# Designing a minibinder against a Ralstonia solanacearum thioesterase

Our target is a thioesterase protein from Ralstonia solanacearum.

Target sequence: MSQPEHPAETVSLPAGKQPAVRVMPMPADANVHGDVFGGWIMAQVDIAGSIPAVVRANGRVATVAVNSFVFKQPVYVGDLVSFYASVAKTGRTSITVDVEVYAQRMGSNGRHETVKVTEATLTYVATDESRKPRMLPPL

Starting binder: MSMSELLSFLSVEELKEILKDIDESMEKLKDEFGDDDSGEDIAKVALEFFQKFKEQLEKRLEARES

Every structure and outcome we discuss is a computational prediction, and none has been tested by experiment.

## Round 1: F33L

We begin in the binder's second helix, where Phe33 grazes the target's Phe71. Leucine here is expected to reduce affinity. The variant has no reliable pose, and so faint a contact hardly explains why.

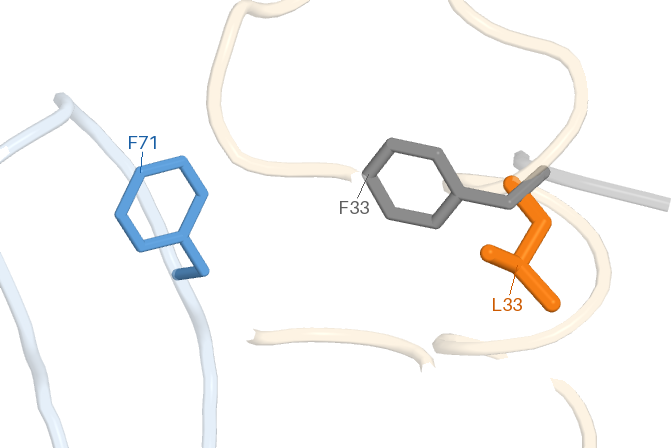
F33L beside the target's Phe71; close-ups show the old side chain in gray, the new one in orange and target residues in blue. Only one of the repeated predictions is pictured each time, with dashes for its possible hydrogen bonds; the text counts only contacts that most of the models share.

## Round 2: L7V/F33I/I42M

Now take three binder residues together. Leu7, in the first helix, rests on the target's Val64, Phe33 brushes Phe71, and Ile42, in the third helix, meets Gly38, Ile41, Phe69 and Phe71.

The modelled interface deteriorates sharply, leaving no dependable pose. All three replacements are hydrophobic, so shape may matter, but we cannot single one out.

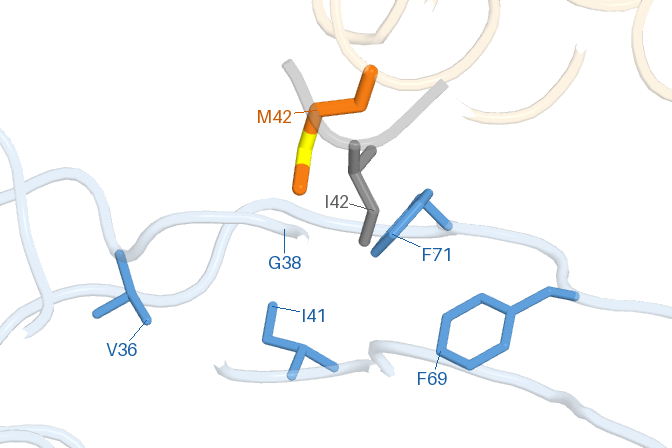
I42M with the target's Gly38, Ile41, Phe69 and Phe71.

## Round 3: F53H

Phe53, on the binder's third helix, lies across a target strand at Val64, Ala65 and Val66. With histidine, the modelled interface deteriorates and the binder's placement becomes uncertain. A smaller, more polar ring probably suits this nonpolar patch less well.

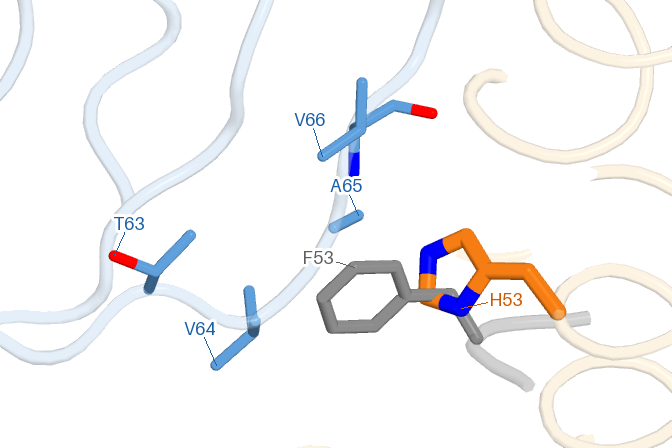
F53H against target residues Thr63 through Val66.

## Round 4: D21Q

In the binder's second helix, Asp21 touches and hydrogen-bonds to the target's Asn67. Glutamine is expected to enhance affinity.

It keeps the same contacts, so they alone don't explain the gain. Perhaps a longer, neutral amide meets Asn67 more comfortably. We carry D21Q forward.

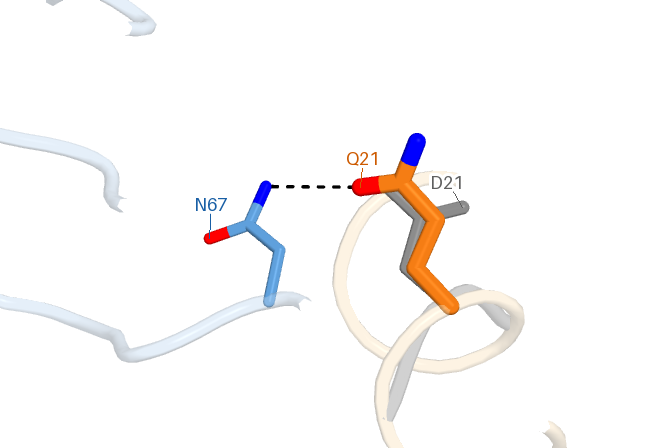
D21Q next to the target's Asn67.

## Round 5: L10M/E17N/I22N

The binder's Leu10, in a loop, skims the target's Thr93, Ser94 and Val125. In the second helix, Glu17 forms a salt bridge with Lys89, while Ile22 lies against Asn67 and shares a backbone hydrogen bond with it.

This combination is expected to reduce affinity greatly, and no credible pose emerges. Losing the charge pair could contribute, as could adding asparagines, which favor helices poorly.

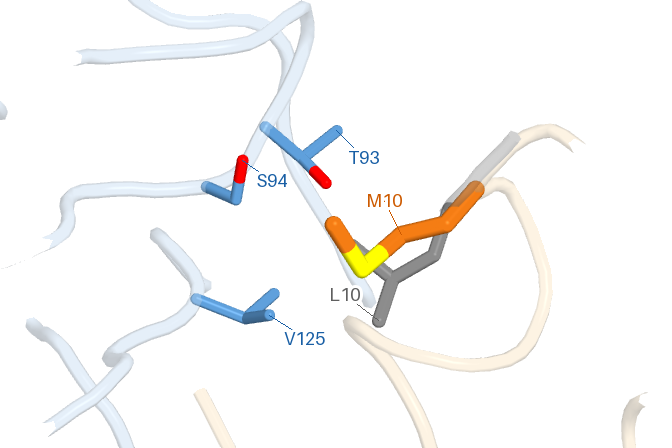
L10M, overlaid on the earlier pose, near the target's Thr93, Ser94 and Val125.

## Round 6: I42D

Here we change only the binder's Ile42, which nestles among the target's Gly38, Ile41, Phe69 and Phe71. Aspartate makes the modelled interface deteriorate severely, with no trustworthy pose. In this design, it likely puts a charge where nonpolar packing is needed.

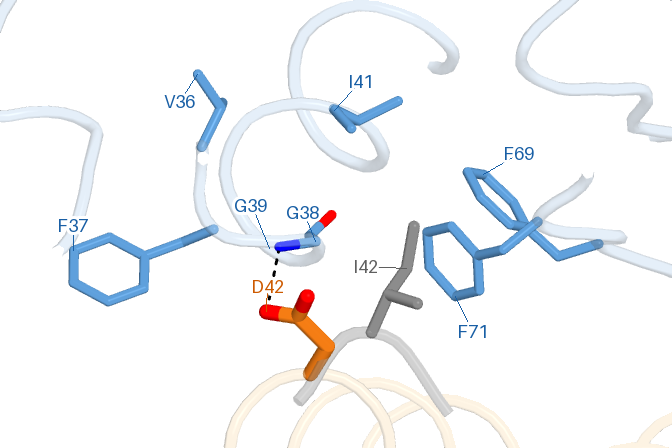
I42D among the target's Gly38, Ile41, Phe69 and Phe71.

## Round 7: Q21T/I22N/F50L

The binder's Gln21 and Ile22 both engage the target's Asn67, and Phe50, in the third helix, covers Val66, Ser68 and Phe69. Replacing all three is expected to reduce affinity substantially.

The prediction settles on no clear arrangement. Disturbing both partners of Asn67 may be costly, though we cannot separate that from F50L.

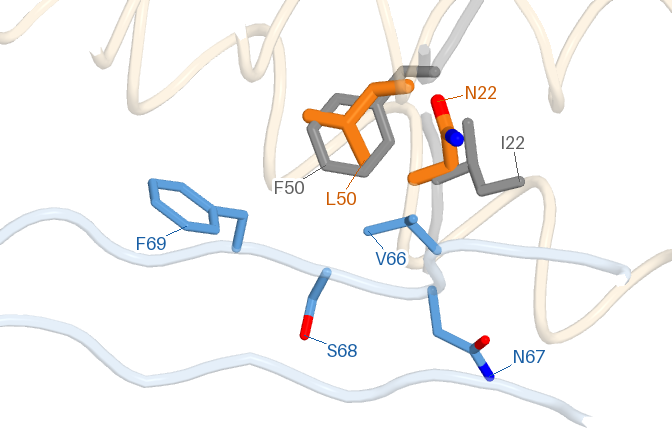
F50L and I22N along target residues Val66 through Phe69.

## Round 8: E17L/F33L/A46T

In the best design so far, Glu17 pairs with the target's Lys89, Phe33 leans on Phe71, and Ala46, in the third helix, just reaches Phe69.

Again the modelled interface deteriorates badly, without a reliable pose. Leucine cannot form the salt bridge, and F33L has already fared poorly alone, but each substitution's share is unknown.

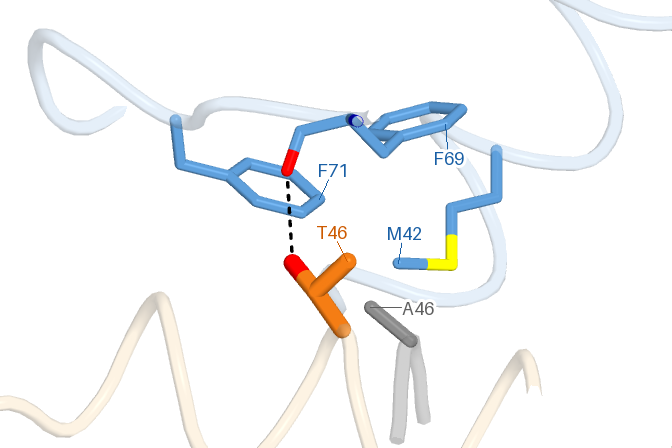
A46T near the target's Met42, Phe69 and Phe71.

## Round 9: L6F/I42M/V45A

Leu6, in the binder's first helix, sits on the target's Ala62 and Val64. Further along, Ile42 fills its site beside Phe69 and Phe71, and Val45 touches Gly38.

Together these substitutions are expected to reduce affinity steeply, and the binder finds no convincing position. Extra bulk at one end and lost bulk at the other might both spoil the fit.

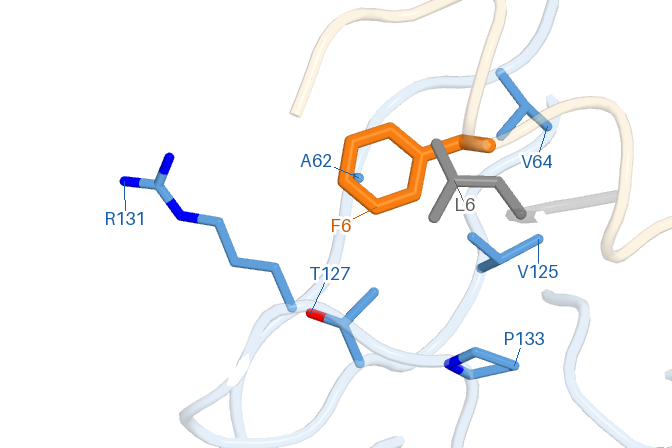
L6F with the target's Ala62, Val64, Val125 and Pro133.

## Round 10: M3I/G39F/F50I

Consider the binder's Met3, which touches the target's Val64; Gly39, a loop residue with no lasting contact; and Phe50, which spans Val66, Ser68 and Phe69. The modelled interface improves.

Phe39 now lies along the target's Phe71, Lys72, Gln73 and Pro74. Ile50 keeps only Val66, and Ile3 has no consistent partner. Elsewhere, the binder's Ser25 moves its hydrogen bond from the backbone of Asn67 to that of Phe69, Leu29 reaches Phe71, and Phe49 reaches Val66.

The added aromatic surface is an appealing explanation, but it is not tested alone. We keep all three substitutions.

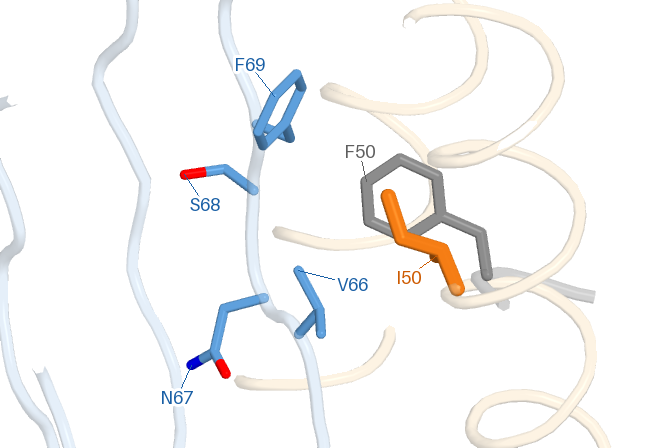
F50I beside target residues Val66 through Phe69.

## Round 11: E17Q/E32Q/F53A

The binder's Glu17 pairs with the target's Lys89, Glu32 in the same helix grazes Phe71, and Phe53 now covers Thr63 through Val66. We see the modelled interface deteriorate markedly.

Gln17 retains a hydrogen bond to Lys89, and Gln32 gains one to the backbone of Phe71, but Ala53 touches only Ala65. The new bond probably cannot repay the lost ring and charge pair.

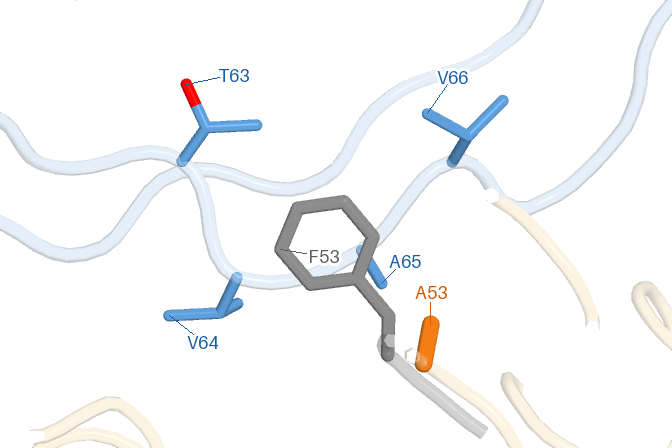
F53A over target residues Thr63 through Val66.

## Round 12: I42D

We return to the binder's Ile42, which in the best design so far contacts just the target's Gly38 and Phe71. This time aspartate is expected to enhance affinity.

Asp42 keeps those contacts and adds a hydrogen bond to the backbone of Gly38. Why the reversal from round 6? After round 10, this position no longer packs against Ile41 and Phe69, so it plausibly has less nonpolar contact to lose and can accommodate a charge. I42D stays.

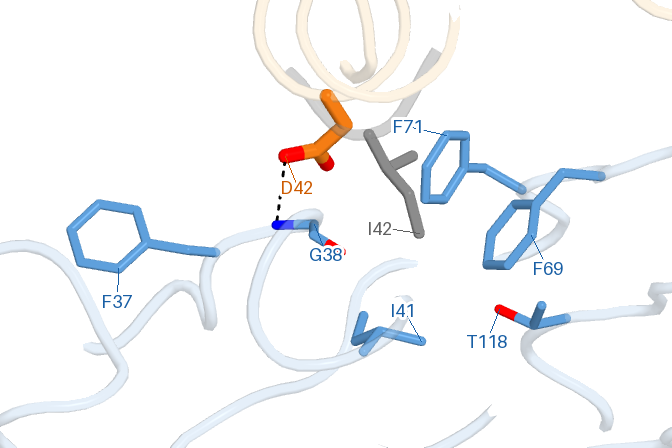
I42D with the target's Gly38, Ile41, Phe69 and Phe71.

## Round 13: F53H

We also revisit the binder's Phe53, still stretched over the target's Thr63 through Val66. Histidine is expected to reduce affinity heavily, and no secure pose remains. As in round 3, the patch seems to prefer a nonpolar ring.

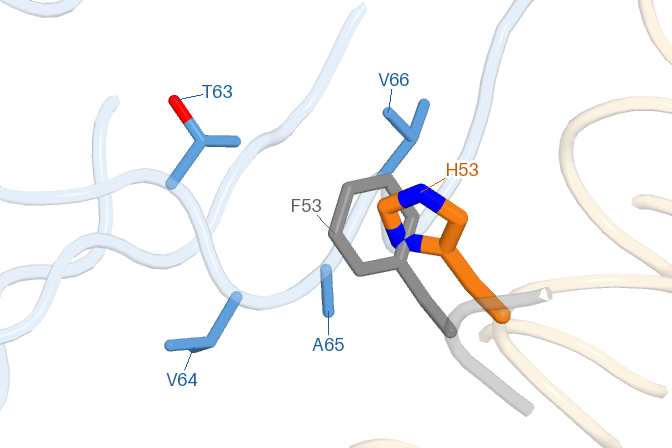
F53H facing target residues Thr63 through Val66.

## Round 14: S2E

Ser2, at the binder's amino terminus, has no persistent contact with the target. With glutamate, the modelled interface is essentially unchanged.

Glu2 finds no partner either, presumably remaining in solvent, although neighboring Ile3 now touches the target's Val64. We keep serine.

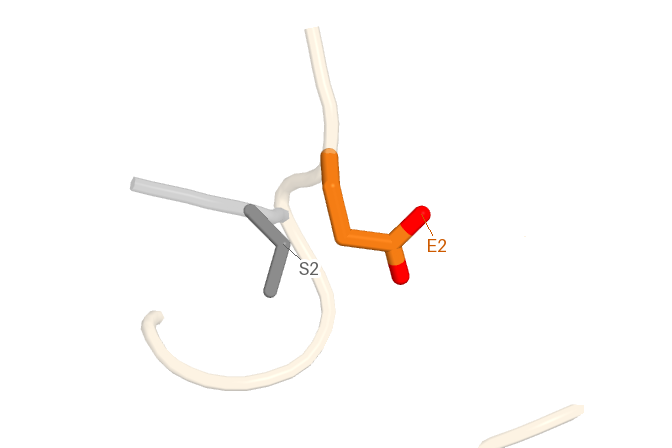
S2E, with no target residue near enough to draw.

## Round 15: F9A/L19I/F53H

The binder's Phe9, in a loop, rests on the target's Thr93 and Pro133 and forms a backbone hydrogen bond with Arg92. Leu19, in the second helix, has no regular partner, and Phe53 covers its usual strand. A large deterioration of the modelled interface follows.

Ala9 still touches Thr93 and Pro133, with its backbone bond now going to Thr93, and Ile19 stays out of contact. His53 only skims the strand, while the binder's Leu29, Ala46 and Ile50 lose packing. Given round 13, histidine could account for much of this.

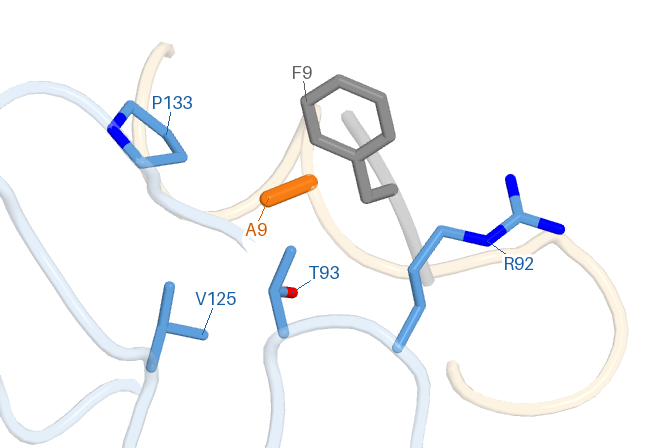
F9A near the target's Arg92, Thr93 and Pro133.

## Round 16: E14L

Glu14, in the binder's second helix, hydrogen-bonds to the target's Ser94. Leucine is expected to reduce affinity drastically, and the pose becomes unreliable. Its side chain cannot accept that bond, which suggests this polar contact helps position the binder.

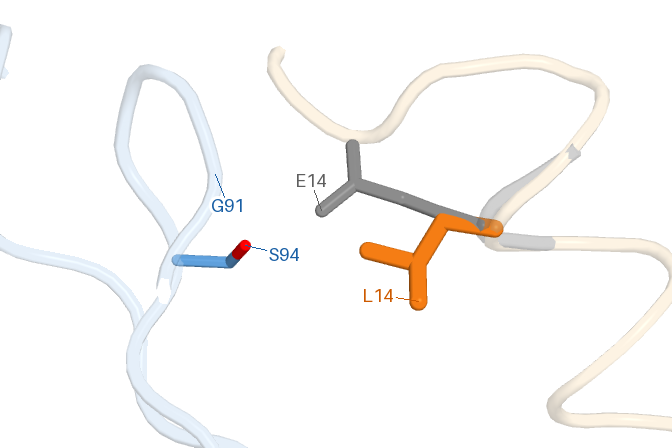
E14L, overlaid on the earlier pose, beside the target's Gly91 and Ser94.

## Round 17: F53S

Here serine replaces the binder's Phe53 over the target's Thr63 through Val66. The modelled interface deteriorates strongly.

Ser53 touches Ala65 and hydrogen-bonds to the backbone of Val66, but leaves most of the patch uncovered. Other contacts shift too, and the binder's Ile22 loses its backbone bond to Asn67. A small polar group apparently cannot replace broad packing.

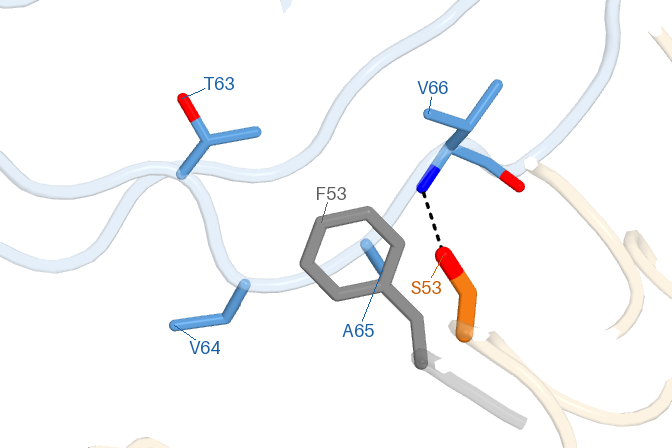
F53S above target residues Thr63 through Val66.

## What this target wants

Our best design is the one from round 12, carrying M3I/D21Q/G39F/I42D/F50I. Its modelled interface is confidently predicted and greatly improved over the start.

Final binder: MSISELLSFLSVEELKEILKQIDESMEKLKDEFGDDDSFEDDAKVALEFIQKFKEQLEKRLEARES

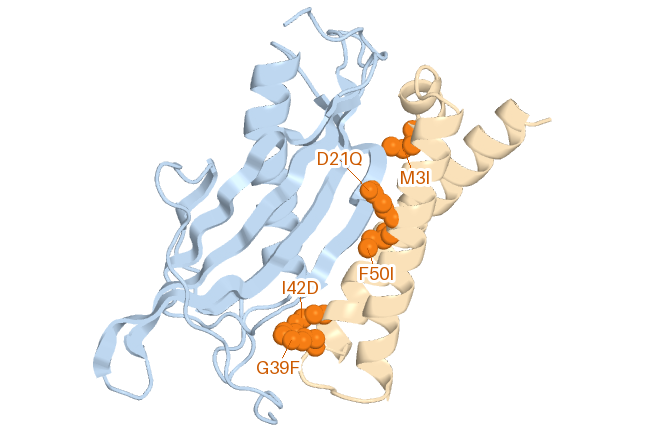
The final complex, with the target in pale blue, the binder in pale orange and side chains that differ from the start as orange spheres.

The predictions favor nonpolar cover for the target strand from Thr63 to Val66. Binder position 53 wants phenylalanine, supported by Leu6, Leu7, Phe49 and Ile50; histidine and serine there each fare poorly alone. They also favor polar partners along the second helix: Glu14 for the target's Ser94 and Gln21 for Asn67.

Around the target's Phe71, the favored design offers Leu29 and Phe39, though neither is tested individually, and it retains Phe33. Aspartate at binder position 42, bonded to the backbone of the target's Gly38, is favored only after the round 10 substitutions.

The predictions argue against shrinking Phe53, making position 14 hydrophobic, or placing a charge at position 42 while it still packs against the target's Ile41 and Phe69.